User: The target is a YpoC-like domain-containing protein from Bacillus benzoevorans: MMKEQRITFFLDEWEKVKDELHGRFSKREQNDVPELMKKGIALFYEMIFWCNKGSVEFSREELEQLDLKPINAVERLSFITSRPSNYHSYVQLTELFIELEKIFSKEQIMKKASKP

The starting antibody Fv is: VH: DVQLQESGPSLVKPSQTLSLTCSVTGDSVENYKWSWIRKFPGNRLEYMGYVFLLGVTSYNPSLKSRISITRDTSKNQYYLDLNSVTTEDTATYYCANLNRGYWGQGTLVTVSA VL: DIVLTQSPATLSVTPGNSVSLSCRASQSEYGVYHWYQQKSHESPRLLIKFANELASGIPSRFSGSGSGTDFTLSINSVETEDFGMYFCQQEVLSTYTFGGGTKLEIK

Structure prediction before any mutation:
């Protein structure tokens, strides 16, 4: 389905950004980290809204109202956004993507199990 | 209700920079993707690029060496700069939030010596 | 480069008849497709999102279908207000592409 294909696309783009960030942190090269983190954060917001609303529409007010989201997503994203160069922010963003993928996969399984 | 309005010069000389402003009311430019699109004589539409969360941009590859899209969240505006224009950049320019279906009224920019 | 080919370029129809407009993409992987209408002296208007979902306020005589690289906009019982240009658009995360358009005109 188009929605499942779109989630794969977000994850593929995140993997590219994640690999670059890993390289930067491994070499202690901070020059591009804020911009790469901003790109990763933007991808996460697109993915989470797509998972919930079937669109990439984004309003920060709507984040708290989403059904499918990682635990404490609002607070974790606020931390990450305010500290984009921080290694802990990179780790948290990585965990957010993993958690969201698992939540979405579980939801898709539940939908298939409830079909006649 | 969301409204977008383009403003800027209607005439630009070749080799100059075309600069346009989109003023947004009813929504914050911090949210959503805010795009620039142009319509050439002959009715062909071309997507130019957007600005998104945290100022992240994406540009049409055919324009990426000449285009810049920025925003000012305090004024709730976003901007188009297109460098080194030629007569082939003559078009009606629209600002838009494509996914939500909001468009400005468009502004004709003519590039002429 | 992704190319969207719309056919026919011009479609003449008598009001009350039904029509179908075609959009074909050169590549479709991860693409999402939308349809826009533009009447004379107006800004484009979103008609169909995600290939088959009516946008808000769009009459049910409009419908979209298709998958892969082939997409169709159908107008059941064309009304005089429907004449104008129709564009398909492919959306990928970082790239948006418009088709060349189909002009719908009175026969």
């Amino acid at each position: 389905m188009m929605k499942e294909q779109r989630i794969t696309f977000f994850l593929d783009e995140w993997e590219k950004v994640k690999d670059e960030l890993h390289g930067r942190f491994s070499k202690r090269e901070q020059n591009d980290v804020p911009e790469l983190m901003k790109k990763g954060i933007a991808l996460f917001y697109e993915m989470i809204f797509w998972c919930n609303k079937g669109s990439v529409e984004f309003s920060r007010e709507e984040l708290e109202q989403l059904d499918l989201k990682p635990i404490n997503a609002v607070e974790r994203l606020s931390f990450i956004t305010s500290r984009p160069s921080n290694y802990h922010s990179y780790v948290q963003l990585t965990e957010l993507f993993i958690e969201l993928e698992k939540i979405f996969s579980k939801e898709q399984i539940m939908k298939k199990a409830s079909k006649p | 209700d969301v409204q977008l309005q383009e403003s800027g010069p209607s005439l630009v000389k070749p080799s100059q920079t075309l600069s346009l402003t989109c003023s947004v009311t009813g929504d914050s430019v911090e949210n959503y993707k805010w795009s620039w699109i142009r319509k050439f004589p002959g009715n062909r539409l071309e997507y130019m690029g957007y600005v998104f969360l945290l100022g992240v941009t994406s540009y049409n590859p055919s324009l990426k060496s000449r285009i810049s899209i920025t925003r000012d969240t305090s004024k709730n505006q976003y901007y188009l700069d297109l460098n080194s224009v030629t007569t082939e950049d003559t078009a009606t320019y629209y600002c838009a939030n494509l996914n939500r279906g909001y468009w400005g009224q468009g502004t004709l920019v003519t590039v002429s010596a | 480069d992704i190319v969207l080919t719309q056919s026919p370029a011009t479609l003449s129809v008598t009001p009350g008849n039904s029509v179908s407009l075609s959009c074909r993409a050169s590549q479709s992987e991860y693409g999402v497709y939308h349809w826009y209408q533009q009447k004379s002296h107006e800004s484009p208007r979103l008609l169909i999102k995600f290939a088959n979902e009516l946008a808000s306020g769009i009459p049910s005589r409009f419908s979209g279908s298709g998958s892969g690289t082939d997409f169709t906009l159908s107008i059941n019982s064309v009304e005089t207000e429907d004449f104008g240009m129709y564009f398909c658009q492919q959306e990928v995360l970082s790239t948006y592409t418009f088709g060349g358009g189909t002009k719908l005109e009175i026969k």

Where do they meet?

Advisor: Numbering sequentially along each chain, the light chain meets a target helix around Arg6 and Phe9, and also Trp50. The heavy chain covers the target's helical stretch from Lys38 to Glu46 and its loop around Glu57 and Phe58. All structures and binding effects here are computed estimates that await experimental confirmation.

User: Is predicted binding lost with heavy-chain p.Tyr50His + light-chain p.Phe50Trp?

Advisor: No, it's predicted to be preserved. Heavy-chain Tyr50 only grazes target Glu46, so histidine has little contact to lose. In the light chain, tryptophan rests against target Trp50 as phenylalanine does. The starting design remains the parent sequence.

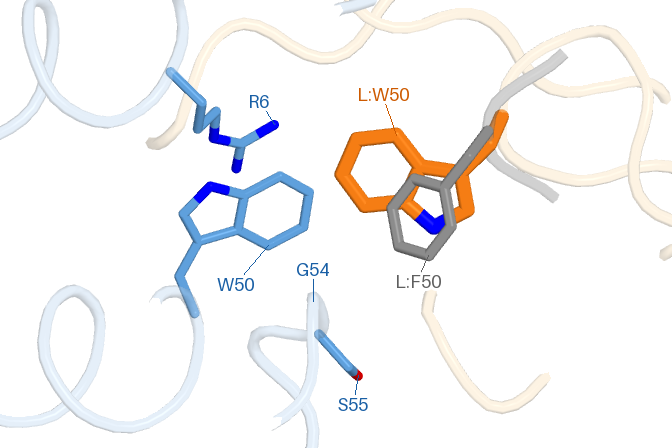
Light-chain p.Phe50Trp, old side chain gray and new orange, with target Arg6, Trp50, Gly54 and Ser55 in blue. Here and below, any dashes link polar atoms that lie close in one sampled model; the description keeps to bonds found in a majority of the models.

User: Does heavy-chain p.Asn99Met + light-chain p.Phe50Thr confer improved recognition of the target?

Advisor: No; predicted recognition is unaffected, and neither mutation is kept. Methionine in CDR-H3 makes fuller contact with target Glu57, while threonine lets go of target Trp50. The changes may offset each other, or both may matter little.

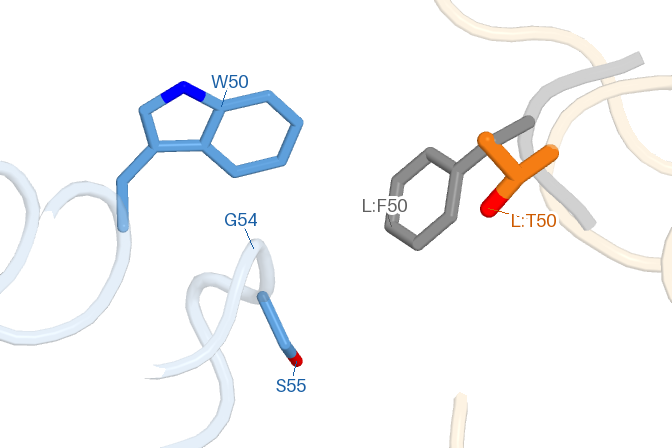
Light-chain p.Phe50Thr with target Trp50, Gly54 and Ser55.

User: True or false: heavy-chain p.Asn99Tyr + light-chain p.Tyr30Arg strengthens predicted binding.

Advisor: False; modelled binding gets weaker. The new heavy-chain tyrosine meets target Ser55 and Glu57. Arginine in CDR-L1 keeps target Gln5 and Phe9 and forms a salt bridge with Asp12, but loses Thr8. A charge pair may be a poor substitute for an aromatic ring here, though either mutation could be responsible.

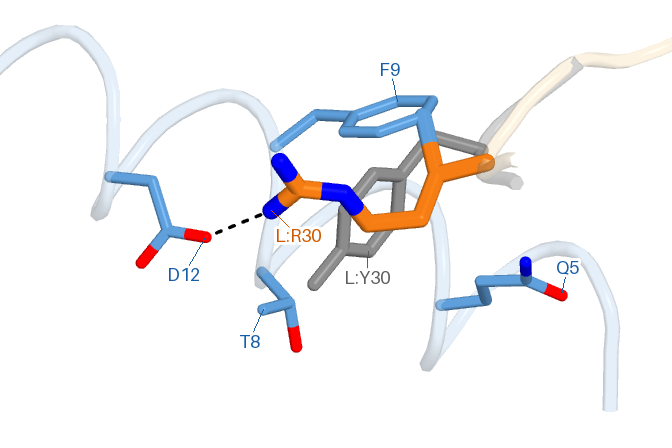
Light-chain p.Tyr30Arg with target Gln5, Thr8, Phe9 and Asp12.

User: Is the heavy-chain p.Lys33Val + light-chain p.Val32Lys variant predicted to bind more strongly or weakly than the parent sequence?

Advisor: Far more weakly, by prediction. Valine reaches target Glu57 but cannot replace heavy-chain Lys33's salt bridge to target Glu46. The new light-chain lysine only brushes target Trp50, and light-chain Glu91 loses its bridge to target Arg6. Losing both charge pairs plausibly contributes.

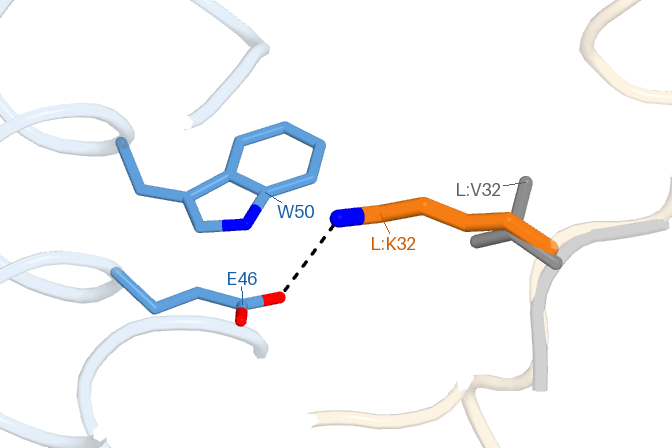
Light-chain p.Val32Lys with target Glu46 and Trp50, the old binder overlaid on the new pose.

User: Is predicted binding lost with heavy-chain p.Val56Leu + light-chain p.Leu93Phe?

Advisor: Yes, computed binding declines. Heavy-chain position 56 trades target Lys38 for Ala42. The light-chain phenylalanine keeps target Phe9 but exchanges Phe10 and Glu13 for Leu43 and Glu46. The salt bridge to target Arg6 and some heavy-chain packing disappear, suggesting that the added bulk unsettles neighbouring contacts.

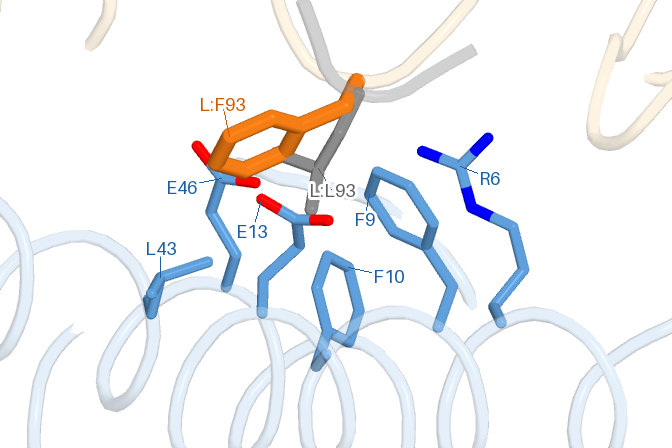
Light-chain p.Leu93Phe with target Phe9, Phe10, Glu13, Leu43 and Glu46.

User: Does light-chain p.Val32Gln + p.Phe50Asn improve recognition?

Advisor: No; modelled recognition is about the same, so the parent sequence stands. Valine only skims target Met2 and Arg6, whereas glutamine leans on target Trp50, which light-chain position 50 gives up. One contact may compensate for the other.

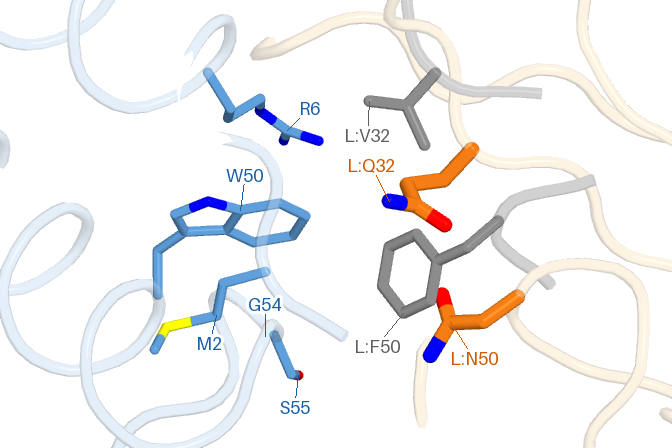
Light-chain p.Val32Gln + p.Phe50Asn with target Met2, Arg6 and Trp50.

User: True or false: heavy-chain p.Asn31Arg + p.Leu53Ile strengthens predicted binding.

Advisor: False; predicted binding is essentially unchanged, and neither is kept. Arginine retains target Ser59 and adds Phe58, but loses asparagine's hydrogen bond to the target Arg60 backbone. Isoleucine keeps target Ala42, Tyr45 and Phe58 while swapping Arg60 for Ile41, so this largely hydrophobic patch seems to accept either isomer.

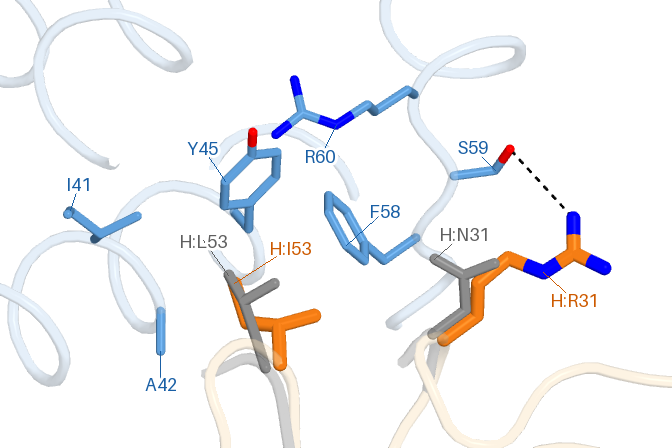
Heavy-chain p.Asn31Arg + p.Leu53Ile with target Ile41, Ala42, Tyr45, Phe58, Ser59 and Arg60.

User: Is heavy-chain p.Leu54Val + light-chain p.Val32Trp a stronger or weaker predicted binder than the parent sequence?

Advisor: Much weaker, as modelled. Shortened to valine, heavy-chain position 54 leaves target Lys38 and Ile41 for Thr81. Tryptophan reaches target Arg6 and Val56, while heavy-chain Phe52 loses target Glu46. Lost reach, excess bulk or both could be the cause.

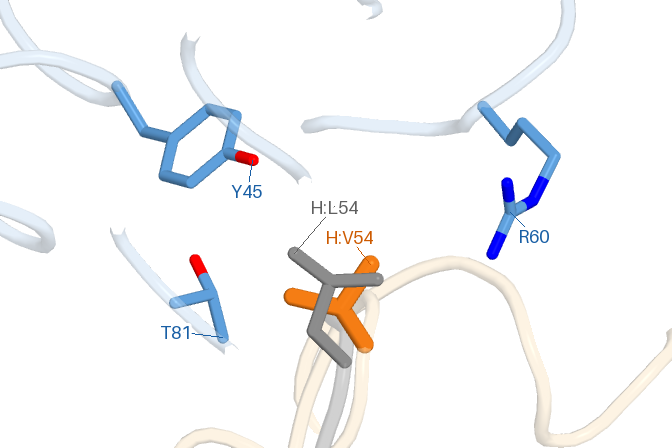
Heavy-chain p.Leu54Val with target Tyr45, Arg60 and Thr81, the old binder overlaid on the new pose.

User: Is predicted binding lost with light-chain p.Val32Leu + p.Leu93Gly?

Advisor: No, a gain is predicted, and this variant becomes the parent sequence. Light-chain Leu32 settles against target Met2, Arg6 and Trp50, where valine makes only marginal contact. Glycine gives up packing with target Phe9, Phe10 and Glu13. The longer hydrophobic side chain may outweigh that loss, or glycine may let CDR-L3 relax; their effects aren't separated.

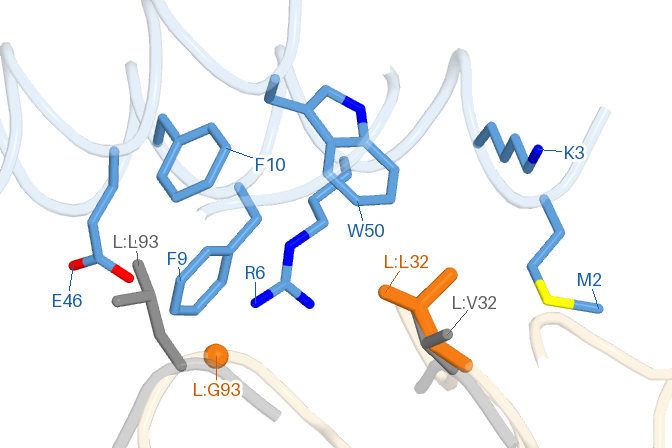
Light-chain p.Val32Leu + p.Leu93Gly with target Met2, Arg6, Phe9, Phe10 and Trp50.

User: Does heavy-chain p.Phe52His + p.Asn99Arg confer improved recognition?

Advisor: No, predicted recognition worsens. Histidine keeps target Glu46 but loses phenylalanine's contacts with Ala42 and Phe58, while arginine touches target Glu57 as asparagine does. The smaller, more polar ring probably suits those nonpolar partners less well, though arginine may contribute.

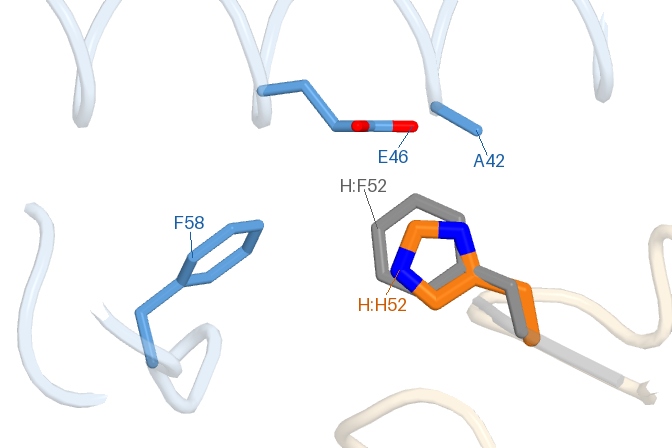
Heavy-chain p.Phe52His with target Ala42, Glu46 and Phe58.

User: True or false: heavy-chain p.Tyr32Phe + light-chain p.Val92Ala strengthens predicted binding.

Advisor: True, computed binding improves, and both join the parent sequence. The heavy-chain ring lies against target Glu57 and Phe58 with or without its hydroxyl. Alanine just grazes target Arg6, where valine has no lasting contact. These contacts don't explain the gain.

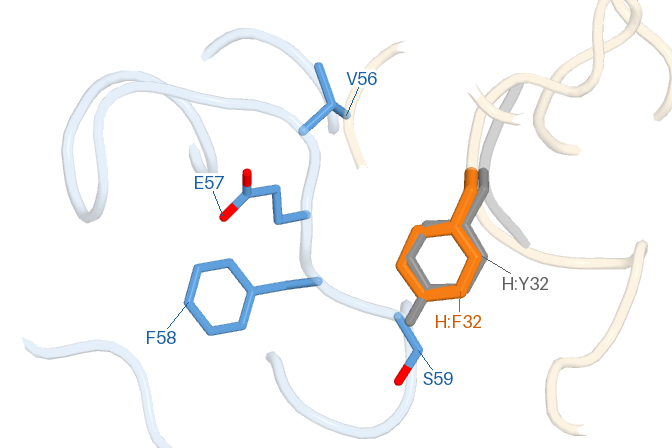
Heavy-chain p.Tyr32Phe with target Val56, Glu57, Phe58 and Ser59.

User: Is heavy-chain p.Lys33Gln + light-chain p.Gly93Tyr a stronger or weaker predicted binder than the parent sequence?

Advisor: Far weaker, by prediction. Glutamine removes a positive charge near target Arg6 but reduces the salt bridge with target Glu46 to a hydrogen bond. Tyrosine contacts target Phe9, Phe10, Glu13 and Leu43, while glycine's backbone hydrogen bond to target Arg6 goes. The extra packing apparently cannot repay those polar losses.

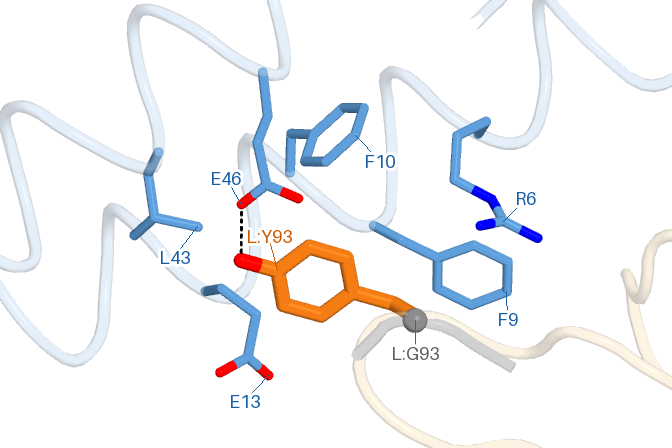
Light-chain p.Gly93Tyr with target Arg6, Phe9, Phe10, Glu13 and Leu43.

User: Is predicted binding lost with heavy-chain p.Phe32Trp + light-chain p.Tyr30Gln?

Advisor: Yes, modelled binding declines sharply. Tryptophan keeps target Glu57 but trades Phe58 for Val56. Glutamine meets only target Gln5, giving up tyrosine's packing with Thr8 and Phe9 and its hydrogen bond to Asp12. Both positions lose an aromatic partner, and either loss could matter.

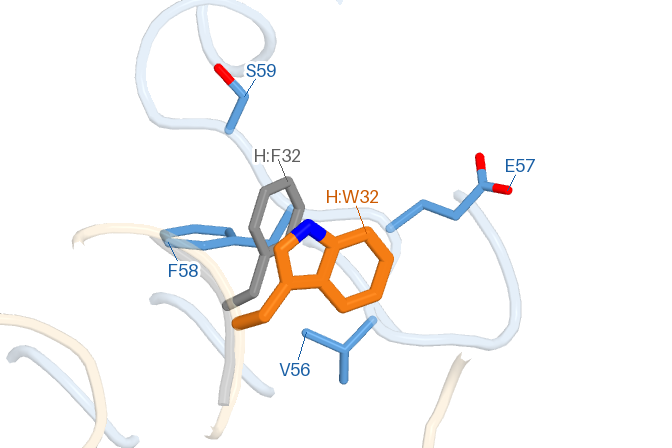
Heavy-chain p.Phe32Trp with target Val56, Glu57, Phe58 and Ser59.

User: Does heavy-chain p.Asn99Met + light-chain p.Tyr30Asp improve recognition?

Advisor: No, computed recognition worsens. Methionine again rests on target Glu57. Aspartate scarcely reaches target Gln5 and loses tyrosine's hold on Thr8, Phe9 and Asp12. Since methionine is tolerated in an earlier variant, suspicion falls on aspartate, which is short and shares target Asp12's charge.

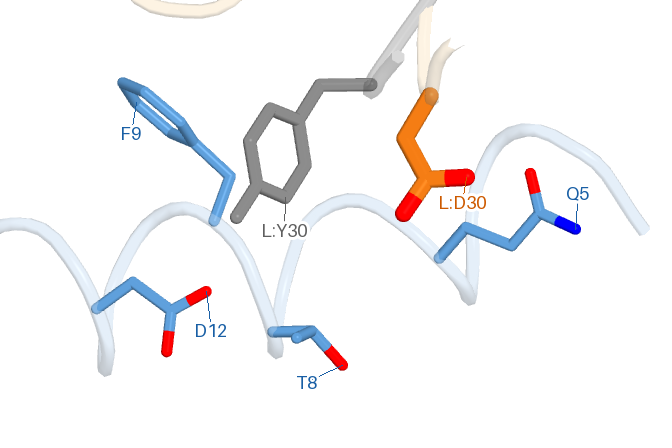
Light-chain p.Tyr30Asp with target Gln5, Thr8, Phe9 and Asp12.

User: True or false: heavy-chain p.Ser58Asn + light-chain p.Glu91Asp strengthens predicted binding.

Advisor: True, predicted binding improves, and both are carried forward. Heavy-chain position 58 has no stable target contact either way. Aspartate keeps the salt bridge to target Arg6, which gains backbone hydrogen bonds with light-chain Asp91 and Tyr30 while losing that with light-chain Gly93. Heavy-chain Lys33's like charge also no longer sits close by. The shorter acid may position this arginine better, though it isn't tested alone.

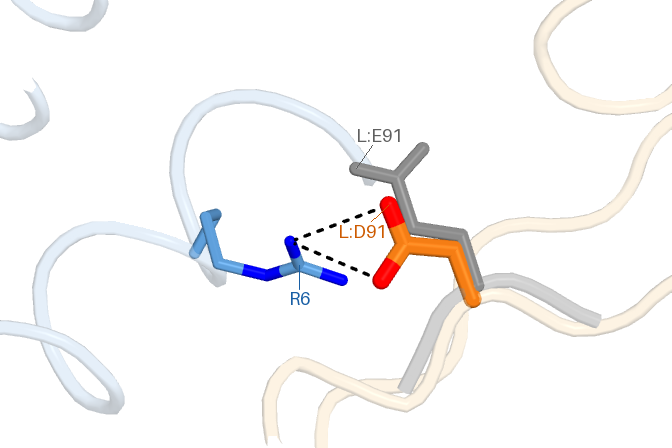
Light-chain p.Glu91Asp with target Arg6.

User: Is heavy-chain p.Phe52Met + p.Leu54Asp a stronger or weaker predicted binder than the parent sequence?

Advisor: Much weaker, as computed. Methionine exchanges target Glu46 for Tyr45. Aspartate leaves target Lys38 and Ile41, forming a hydrogen bond to Tyr45 and a salt bridge to Arg60. The pose shifts, with light-chain Tyr30 losing target Thr8 and Asp12, and light-chain Leu32 losing target Met2. The new local bonds seem to come at the expense of the wider fit.

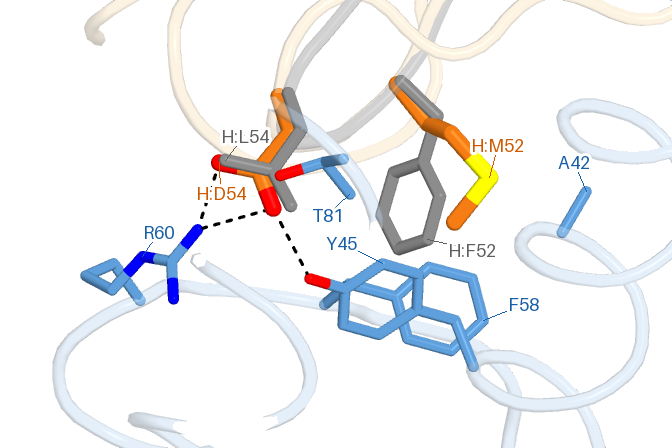
Heavy-chain p.Phe52Met + p.Leu54Asp with target Ala42, Tyr45, Phe58, Arg60 and Thr81, the old binder overlaid on the new pose.

User: Is predicted binding lost with heavy-chain p.Leu53Asp + light-chain p.Gly93Glu?

Advisor: Yes, predicted binding falls steeply. In the parent sequence, leucine lies against target Tyr45, and glycine skims target Arg6 and Phe9. The variant cannot be placed reliably, so its contacts are unknown. Putting acids beside aromatic surfaces may be costly, but that is conjecture.

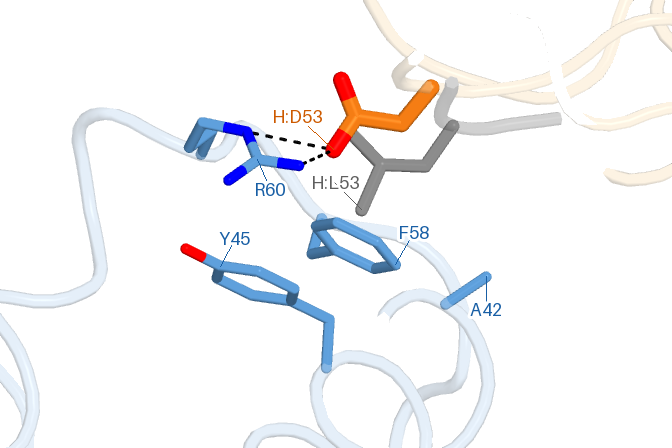
Heavy-chain p.Leu53Asp with target Ala42, Tyr45, Phe58 and Arg60.

User: Which design comes out best?

Advisor: The one combining heavy-chain p.Tyr32Phe + p.Ser58Asn with light-chain p.Val32Leu + p.Glu91Asp + p.Val92Ala + p.Leu93Gly. It is predicted to bind far better than the start, with a confidently modelled interface.

Its sequence is: VH: DVQLQESGPSLVKPSQTLSLTCSVTGDSVENFKWSWIRKFPGNRLEYMGYVFLLGVTNYNPSLKSRISITRDTSKNQYYLDLNSVTTEDTATYYCANLNRGYWGQGTLVTVSA VL: DIVLTQSPATLSVTPGNSVSLSCRASQSEYGLYHWYQQKSHESPRLLIKFANELASGIPSRFSGSGSGTDFTLSINSVETEDFGMYFCQQDAGSTYTFGGGTKLEIK

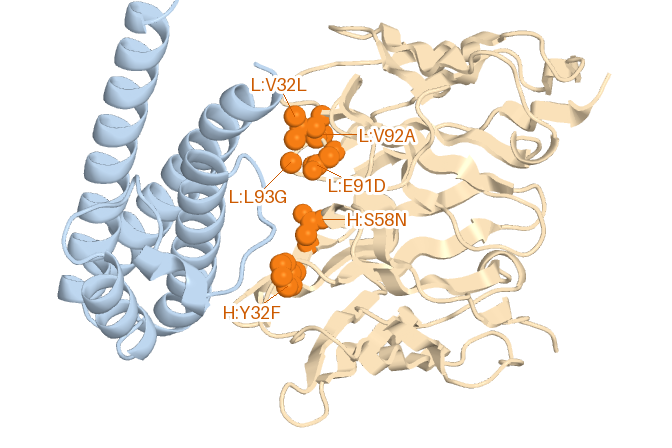
The final complex, target pale blue and binder pale orange, with side chains that differ from the start as orange spheres.

User: What does this target want from a binder?

Advisor: In the light chain, the predictions favor surrounding target Arg6: a short acid at position 91 to pair with it, leucine at 32 that also reaches target Met2 and Trp50, and tyrosine at 30 spanning target Thr8, Phe9 and Asp12. Small residues at light-chain 92 and 93 accompany the gains, while light-chain 50 appears tolerant.

In the heavy chain, they favor Lys33 for its salt bridge to target Glu46, and Phe32 against target Glu57 and Phe58. CDR-H2 does best hydrophobic, with Phe52, leucine or isoleucine at 53, Leu54 and Val56 along the target helix from Lys38 to Glu46.

The predictions disfavor variants that remove heavy-chain Lys33 or light-chain Tyr30, put acids at heavy-chain 53 or 54, place tryptophan at position 32 of either chain, or add an aromatic ring at light-chain 93. Because the mutations come in pairs, each single-position preference remains an inference.